# A two-helix minibinder against a DUF1795 protein

The target was a DUF1795 domain-containing protein from an unclassified member of the Leptolyngbyaceae, possibly a single domain of it. Its binding site combined a largely nonpolar helical patch with a neighboring surface of strands and loops.

Target sequence: MAATSRVPLLTLEDLPPGFIRNSDETMQSSSSGAIANCEAARAQGYAFVLQHDGDAIEQVCVTSSPLSSIFGENETTSPVGEAFLDAMLSSPDALSQLLGQEKPADLEFLELTDIGDSAVGFRGTVEAIGKADIALFREGATLNTIFIIHPNRPVPLTSLQEVASQLSERL

Starting 77-residue binder: SKRLTVETLAEYLDAVLEVLMEMGRRMVLEDEKGRGEMSPEEKRRRRERMLRGFRRMWMDFKNMVVNSLRAEKKRLQ

Predicted complex (target, then binder):
Amino acid sequence: MAATSRVPLLTLEDLPPGFIRNSDETMQSSSSGAIANCEAARAQGYAFVLQHDGDAIEQVCVTSSPLSSIFGENETTSPVGEAFLDAMLSSPDALSQLLGQEKPADLEFLELTDIGDSAVGFRGTVEAIGKADIALFREGATLNTIFIIHPNRPVPLTSLQEVASQLSERL
Amino acid sequence: SKRLTVETLAEYLDAVLEVLMEMGRRMVLEDEKGRGEMSPEEKRRRRERMLRGFRRMWMDFKNMVVNSLRAEKKRLQ
Repeated sequence: MAATSRVPLLTLEDLPPGFIRNSDETMQSSSSGAIANCEAARAQGYAFVLQHDGDAIEQVCVTSSPLSSIFGENETTSPVGEAFLDAMLSSPDALSQLLGQEKPADLEFLELTDIGDSAVGFRGTVEAIGKADIALFREGATLNTIFIIHPNRPVPLTSLQEVASQLSERL
Repeated sequence: SKRLTVETLAEYLDAVLEVLMEMGRRMVLEDEKGRGEMSPEEKRRRRERMLRGFRRMWMDFKNMVVNSLRAEKKRLQ
């Protein structure tokens, strides 16, 4: 893969009106709090923020990680690696049962239909923060995350299902 | 029932990782049965590399989520 894949596959046109690209913001710690790590490490992360009077109403972070960056180039299409990811993504509730632990009451699984090769979604109500949604899915040789912080709304303005579907189609 | 905080989410994701690592180990060992061309030492080195990759993948995901939530909690204070 080219080292210069800097063009986001999701754009402002894919989001509700009013979002801006986080990449146009300079070092303003107050405006980049939750998604400051969106560009972390090996992920080709990018972010969008919906603001009202300087407050972040909703924040969307997208990351994509090639399997080659995880396992090395010669294991990029390893069947066992893909099978592992698919097992991980298909049974989060079963994993909780294997742990012998009760799933946190404020965490629920979200149904994602026809997203990539395998996908899982979560919604959490995190103390002192509010609500956040996560989609994690495999599309071919990439592992993708969409992370939405919508602290004061029960459902985000950004449809996790729709943007995950759009991203999956463009990979 | 247990309240969800950034810290209890991190603990939960760590517990999930340990189950995933055991599952991954079993899957890699099963895959090795079809690789008669590889020596036992080659299989072992590949297995260790793959398991490190599985762990790093989950830890990168966990850290991205947990650190983002920590920063958000600080911003909201």

All structures were modelled, and the effect of each substitution was inferred from a computed assessment of the interface, not measured. Each round was compared with the parent, the best design up to that point.

## The binder's second helix

In round 1, Ser68Phe left predicted binding essentially unchanged. Serine had hydrogen-bonded to the backbone of target Ala34 and rested against Ala34 and Phe147. The ring gave up that bond but also reached target Cys61 and Ile149, so added packing may have offset the loss. Ser68 was kept.

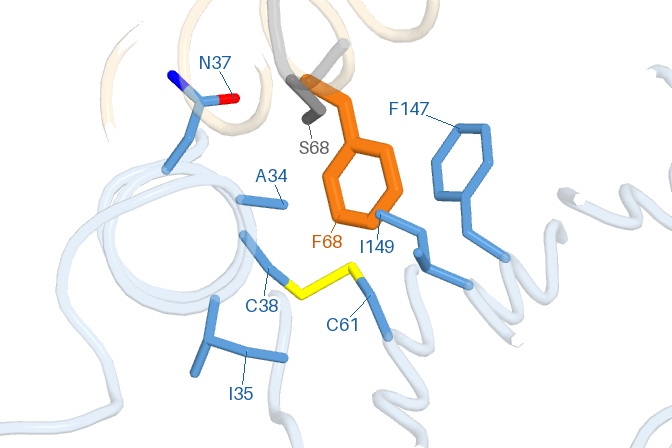
Ser68Phe near target Ala34, Cys61, Phe147 and Ile149, with the old side chain gray, the new one orange and target residues blue. The close-ups each come from a single predicted structure, whose polar contacts are dashed; the description keeps to bonds found in a majority of the models.

Met64Thr, in round 2, also made no real difference to predicted binding. Methionine had lain against target Phe147, whereas the shorter threonine only grazed it, along with Asn37, Ala41 and Thr63. That packing was apparently dispensable, but the parent stayed as it was.

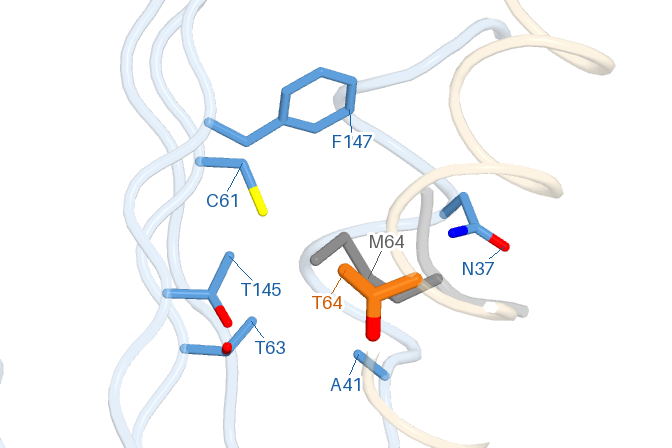
Met64Thr beside target Asn37, Ala41, Thr63 and Phe147.

Round 3 combined Phe54Gln/Phe61Ala/Val65Ile/Glu72Arg, which the calculation strongly disfavored. No reliable placement of the binder emerged. In the parent, Phe54 had covered target Phe71 and Phe84, Phe61 and Val65 had shared target Ile134, and Glu72 had hydrogen-bonded to target Gln59. Stripping aromatic rings from nonpolar surfaces was a plausible cause, though no substitution could be blamed individually.

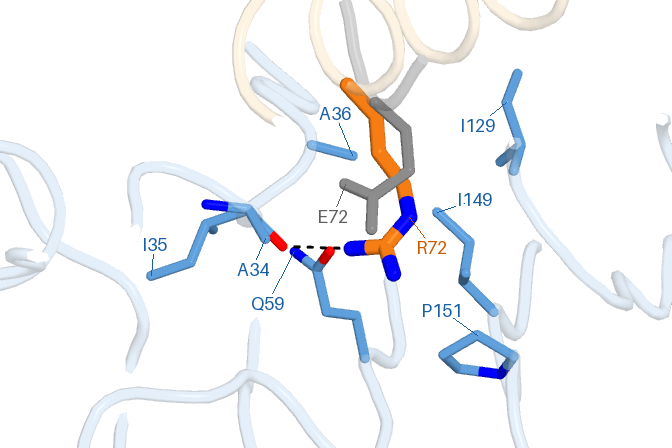
Glu72Arg near target Gln59, Ile129 and Ile149.

## The first helix, its leading loop and the opposite helix

With Leu4Gln/Tyr12Met/Val28Arg/Met57Arg in round 4, predicted binding was far weaker, and the binder's position again became uncertain. Leu4 had nestled among target Pro104, Leu107 and Val126, Tyr12 had also met Pro104 and Leu107, and Val28 had only skimmed target Val80. Met57 had contacted target Ile70, Leu85, Met88 and Leu143. Burying a charge there, or an amide at position 4, would probably be costly.

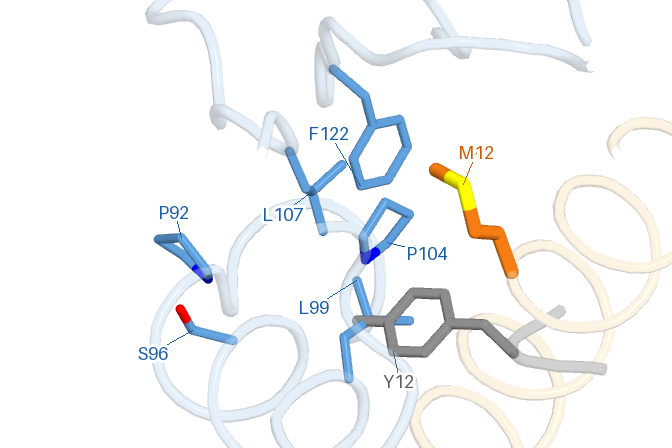
Tyr12Met near target Ser96, Pro104 and Leu107.

Round 5 tested Tyr12Phe alone, and predicted binding improved. Removing the hydroxyl ended a hydrogen bond to target Ser96, but the ring kept target Pro104 and Leu107 and added Leu99 and Lys103. Elsewhere, binder Arg3 formed a salt bridge with target Glu127, while binder Met50 and Phe54 reached target Phe71 and Leu85, respectively. The ring's packing seemed to matter more than the hydrogen bond. This design became the parent.

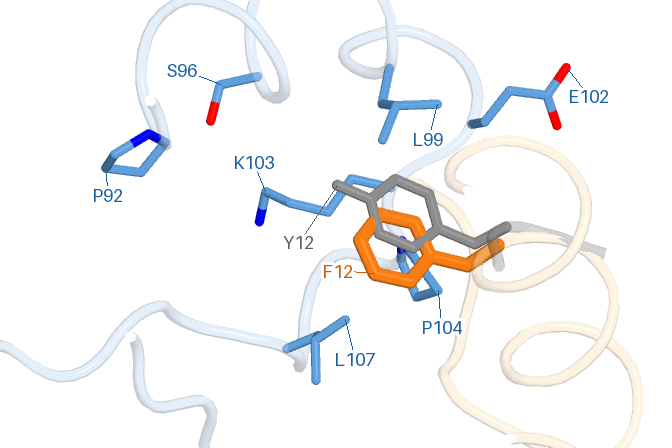
Tyr12Phe among target Ser96, Leu99, Lys103, Pro104 and Leu107.

Leu4Trp/Arg49Tyr/Asp60Tyr/Ser68Ile, in round 6, greatly reduced predicted binding. Tryptophan retained the backbone hydrogen bond to target Glu127 but, of leucine's packing partners, kept only Pro104, suggesting that it was too bulky for the niche. Tyr60 traded a salt bridge with target Arg42 for contacts with target Ser65 and Ile70. Ile68 lost the bond to target Ala34, and position 49 remained peripheral. These effects could not be separated, and the set was dropped.

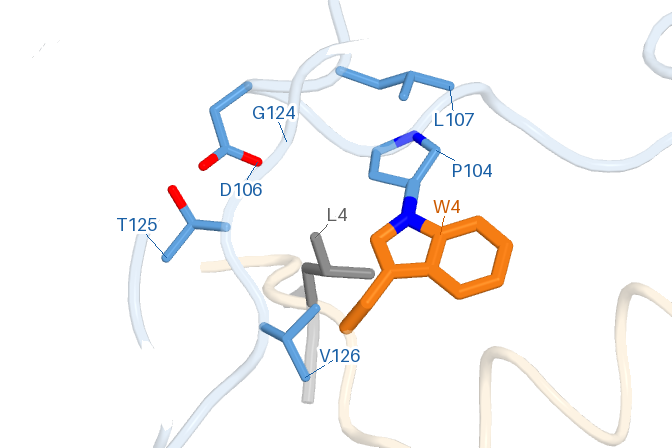
Leu4Trp beside target Pro104, Leu107 and Val126.

## Across the helical binding face

The calculation heavily disfavored round 7's Phe54Pro/Arg56Lys/Met57Gln/Phe61His, for which no dependable complex was obtained. Phe54, Met57 and Phe61 had formed a nonpolar stripe running from target Phe84 past Ile70 and Leu143 to Ile134 and Leu136. Proline may have distorted the helix, while glutamine and histidine made the stripe more polar. Lysine preserved the positive charge that Arg56 had held near target Arg42.

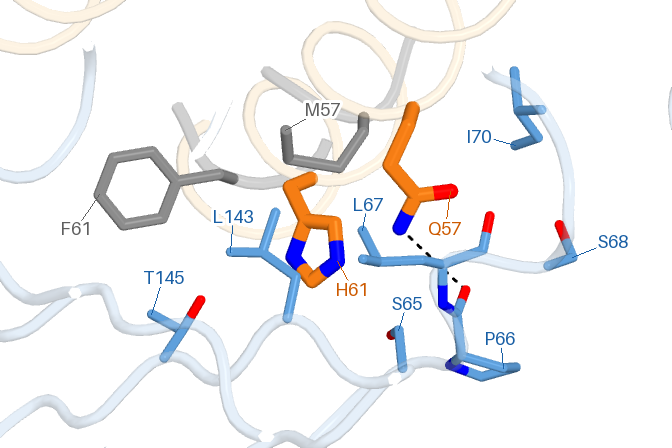
Phe61His and Met57Gln near target Ile70, Leu143 and Thr145.

In round 8, Ala15Ile/Arg46Ser/Met50Arg/Arg75Asp made predicted binding much weaker. Ser46 lost arginine's salt bridge with target Glu75, Arg50 lost methionine's contact with target Phe71, and Asp75 no longer hydrogen-bonded to the backbone of target Ala56. Ile15 met target Glu102, where alanine had brushed Leu99. Several losses may have added up, and none of these substitutions was retained.

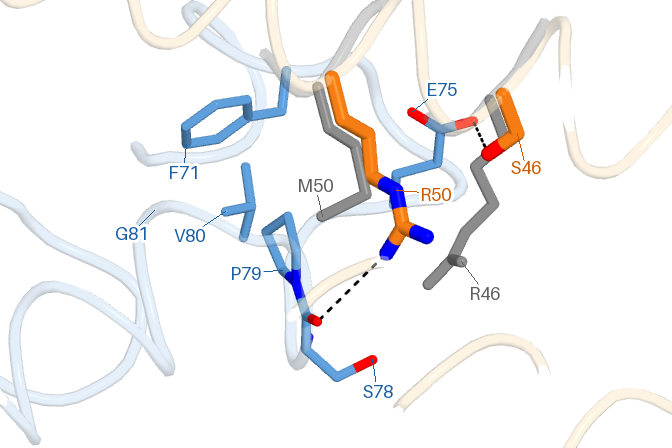
Met50Arg and Arg46Ser near target Phe71, Glu75 and Val80.

Predicted binding held steady with Ser68Asn in round 9. Asparagine leaned against target Ile35, giving up serine's bond to target Ala34 and its contact with Phe147. Together with round 1, this suggested that the hydrogen bond was not essential. Serine remained in the parent.

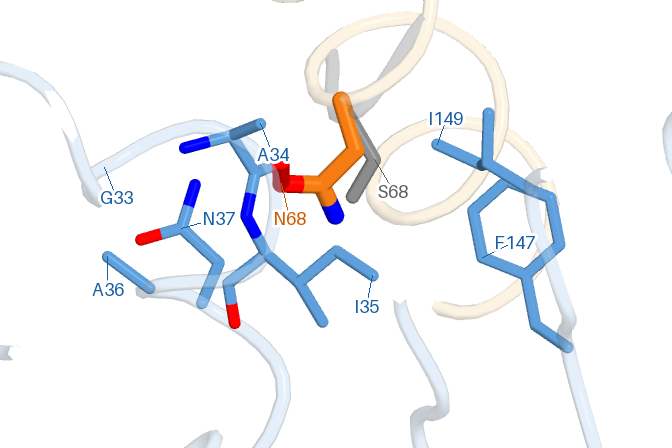
Ser68Asn near target Ala34, Ile35 and Phe147.

Round 10 introduced Met57Ile, and predicted binding was weaker. Isoleucine kept target Ile70 and picked up Phe71 and Leu85, but lost Leu143. Meanwhile binder Met50 lost target Phe71, and binder Phe54 lost target Leu85. The branched side chain may have displaced its neighbors while lacking methionine's reach, so being nonpolar was apparently not enough. Met57 stayed.

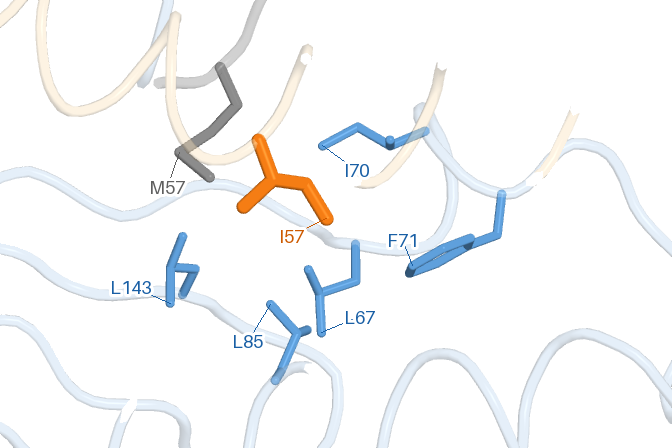
Met57Ile among target Ile70, Phe71, Leu85 and Leu143.

Round 11 brought Phe12Tyr/Gly24Phe/Asp31Glu/Met64Leu, and predicted binding was stronger. Gly24 had scarcely met target Phe84, whereas Phe24 lay against both Phe71 and Phe84, although binder Phe54 lost its Phe71 contact. Leu64 kept target Cys61 and exchanged Phe147 for Asn37 and Cys38. Glu31 stayed on target Val80, now joined by binder Val28. The restored Tyr12 lost target Leu99 without regaining the Ser96 bond.

Filling the space beside glycine with a ring was an attractive explanation, but it was never tested alone. Nor did the gain show that tyrosine was preferable at position 12, given round 5. All four substitutions passed into the new parent.

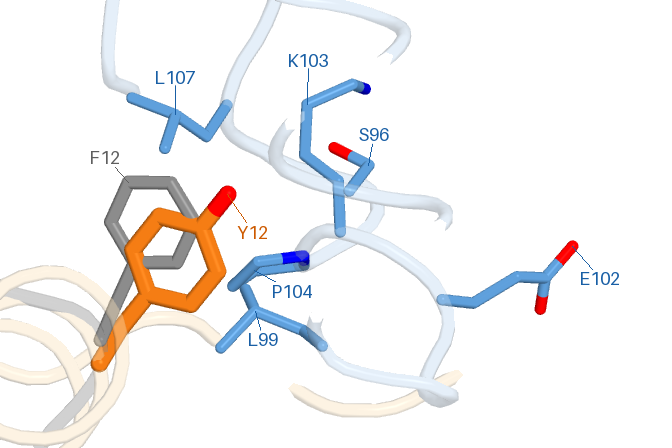
Phe12Tyr near target Leu99, Lys103, Pro104 and Leu107.

## The N-terminal loop

Arg3Ala, in round 12, had no appreciable effect on predicted binding and was not adopted. In this parent, arginine merely brushed target Asp106 and Glu127, and alanine still grazed Glu127, so there was probably little to lose.

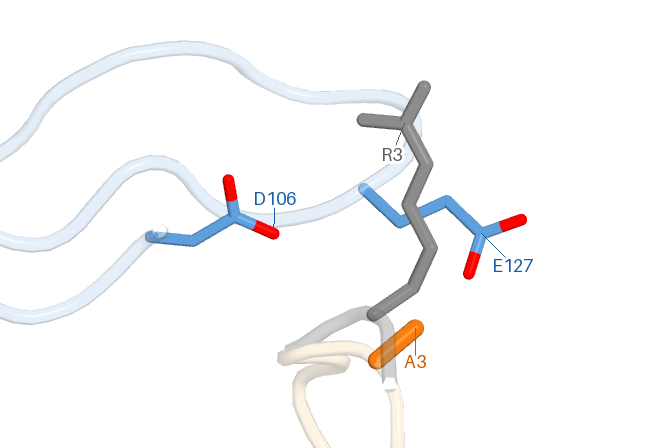
Arg3Ala near target Asp106 and Glu127.

In round 13, Thr5Ser left predicted binding about level. Threonine had packed against target Glu127, while serine made only glancing contact with it and Val126. The methyl group seemed to contribute little, though Thr5 was kept.

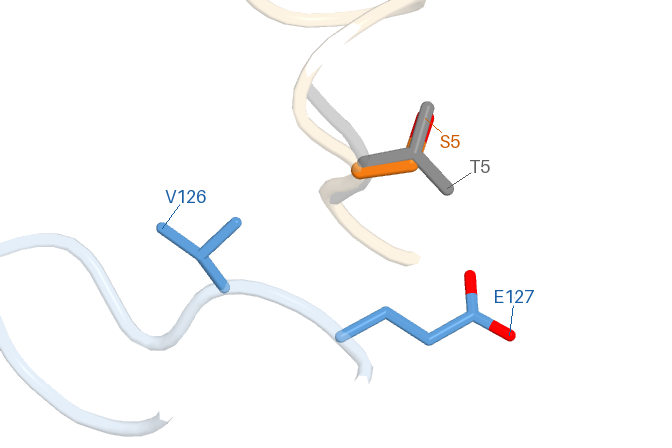
Thr5Ser beside target Val126 and Glu127.

The calculation was similarly indifferent to Lys2Glu in round 14. Lysine had only skirted target Ala105 and Asp106, and glutamate stayed marginally near Ala105. The charge reversal was presumably tolerated because it lay at the rim. The parent was unchanged.

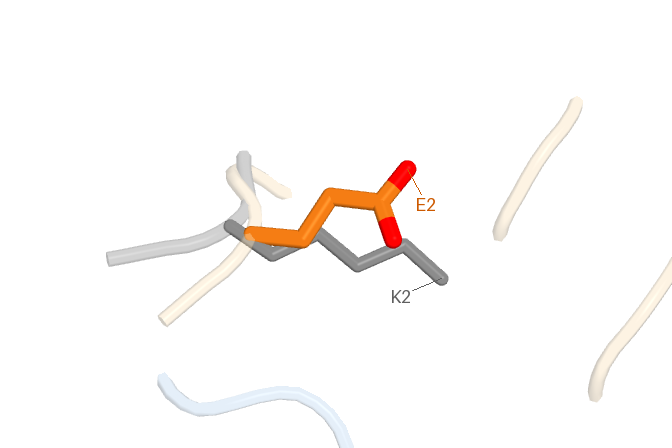
Lys2Glu, with no target residue close enough to be drawn.

## The patch around target Phe84

Round 15 tried Met27Leu/Glu31Gln/Phe54Tyr/Asn67Tyr, and predicted binding was sharply reduced. Tyr54 contacted target Phe71 instead of Phe84 and Met88, while binder Phe24 lost Phe71. Leu27 kept target Phe84 but exchanged Ala83 for Val80, which Gln31 no longer held. Position 67 remained at the fringe, by target Asn37. An added hydroxyl at position 54 may have unsettled the aromatic cluster, although the accompanying substitutions left this uncertain.

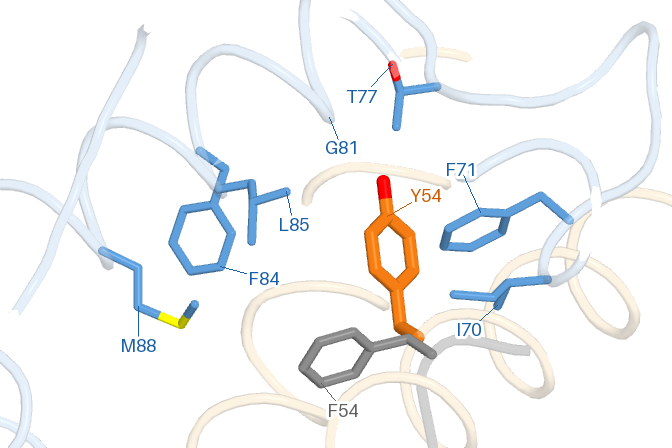
Phe54Tyr among target Phe71, Phe84 and Met88.

## What the interface asked for

The best design came from round 11. It differed from the start by Gly24Phe/Asp31Glu/Met64Leu, with a confidently modelled interface and much stronger predicted binding.

Final binder: SKRLTVETLAEYLDAVLEVLMEMFRRMVLEEEKGRGEMSPEEKRRRRERMLRGFRRMWMDFKNLVVNSLRAEKKRLQ

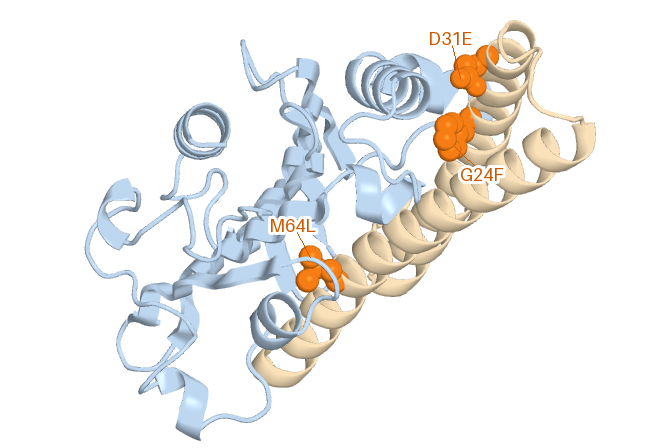
The whole final complex, with the target pale blue, the binder pale orange and side chains that differ from the start as orange spheres.

The predictions favored a continuous nonpolar face. Binder Leu20, Met23, Phe24, Met27 and Phe54 surrounded target Phe84, while Phe61, Val65 and Leu69 covered the strands. Position 57 preferred flexible methionine to isoleucine. Leu4 and an aromatic ring at position 12 held the region around target Pro104, with phenylalanine ahead in the only isolated comparison. Binder Asp60, Glu72 and Arg75 supplied polar partners for target Arg42, Gln59 and Asp55, respectively. Positions 2, 3, 5, 64 and 68 tolerated the single substitutions tried.

The calculations argued against polar, charged or helix-breaking residues at positions 54, 57 and 61, against a bulky or polar residue at position 4, and against giving up the charged contacts at the edges. These cautions came from combined substitutions, so each was less certain than the predicted preference for Met57.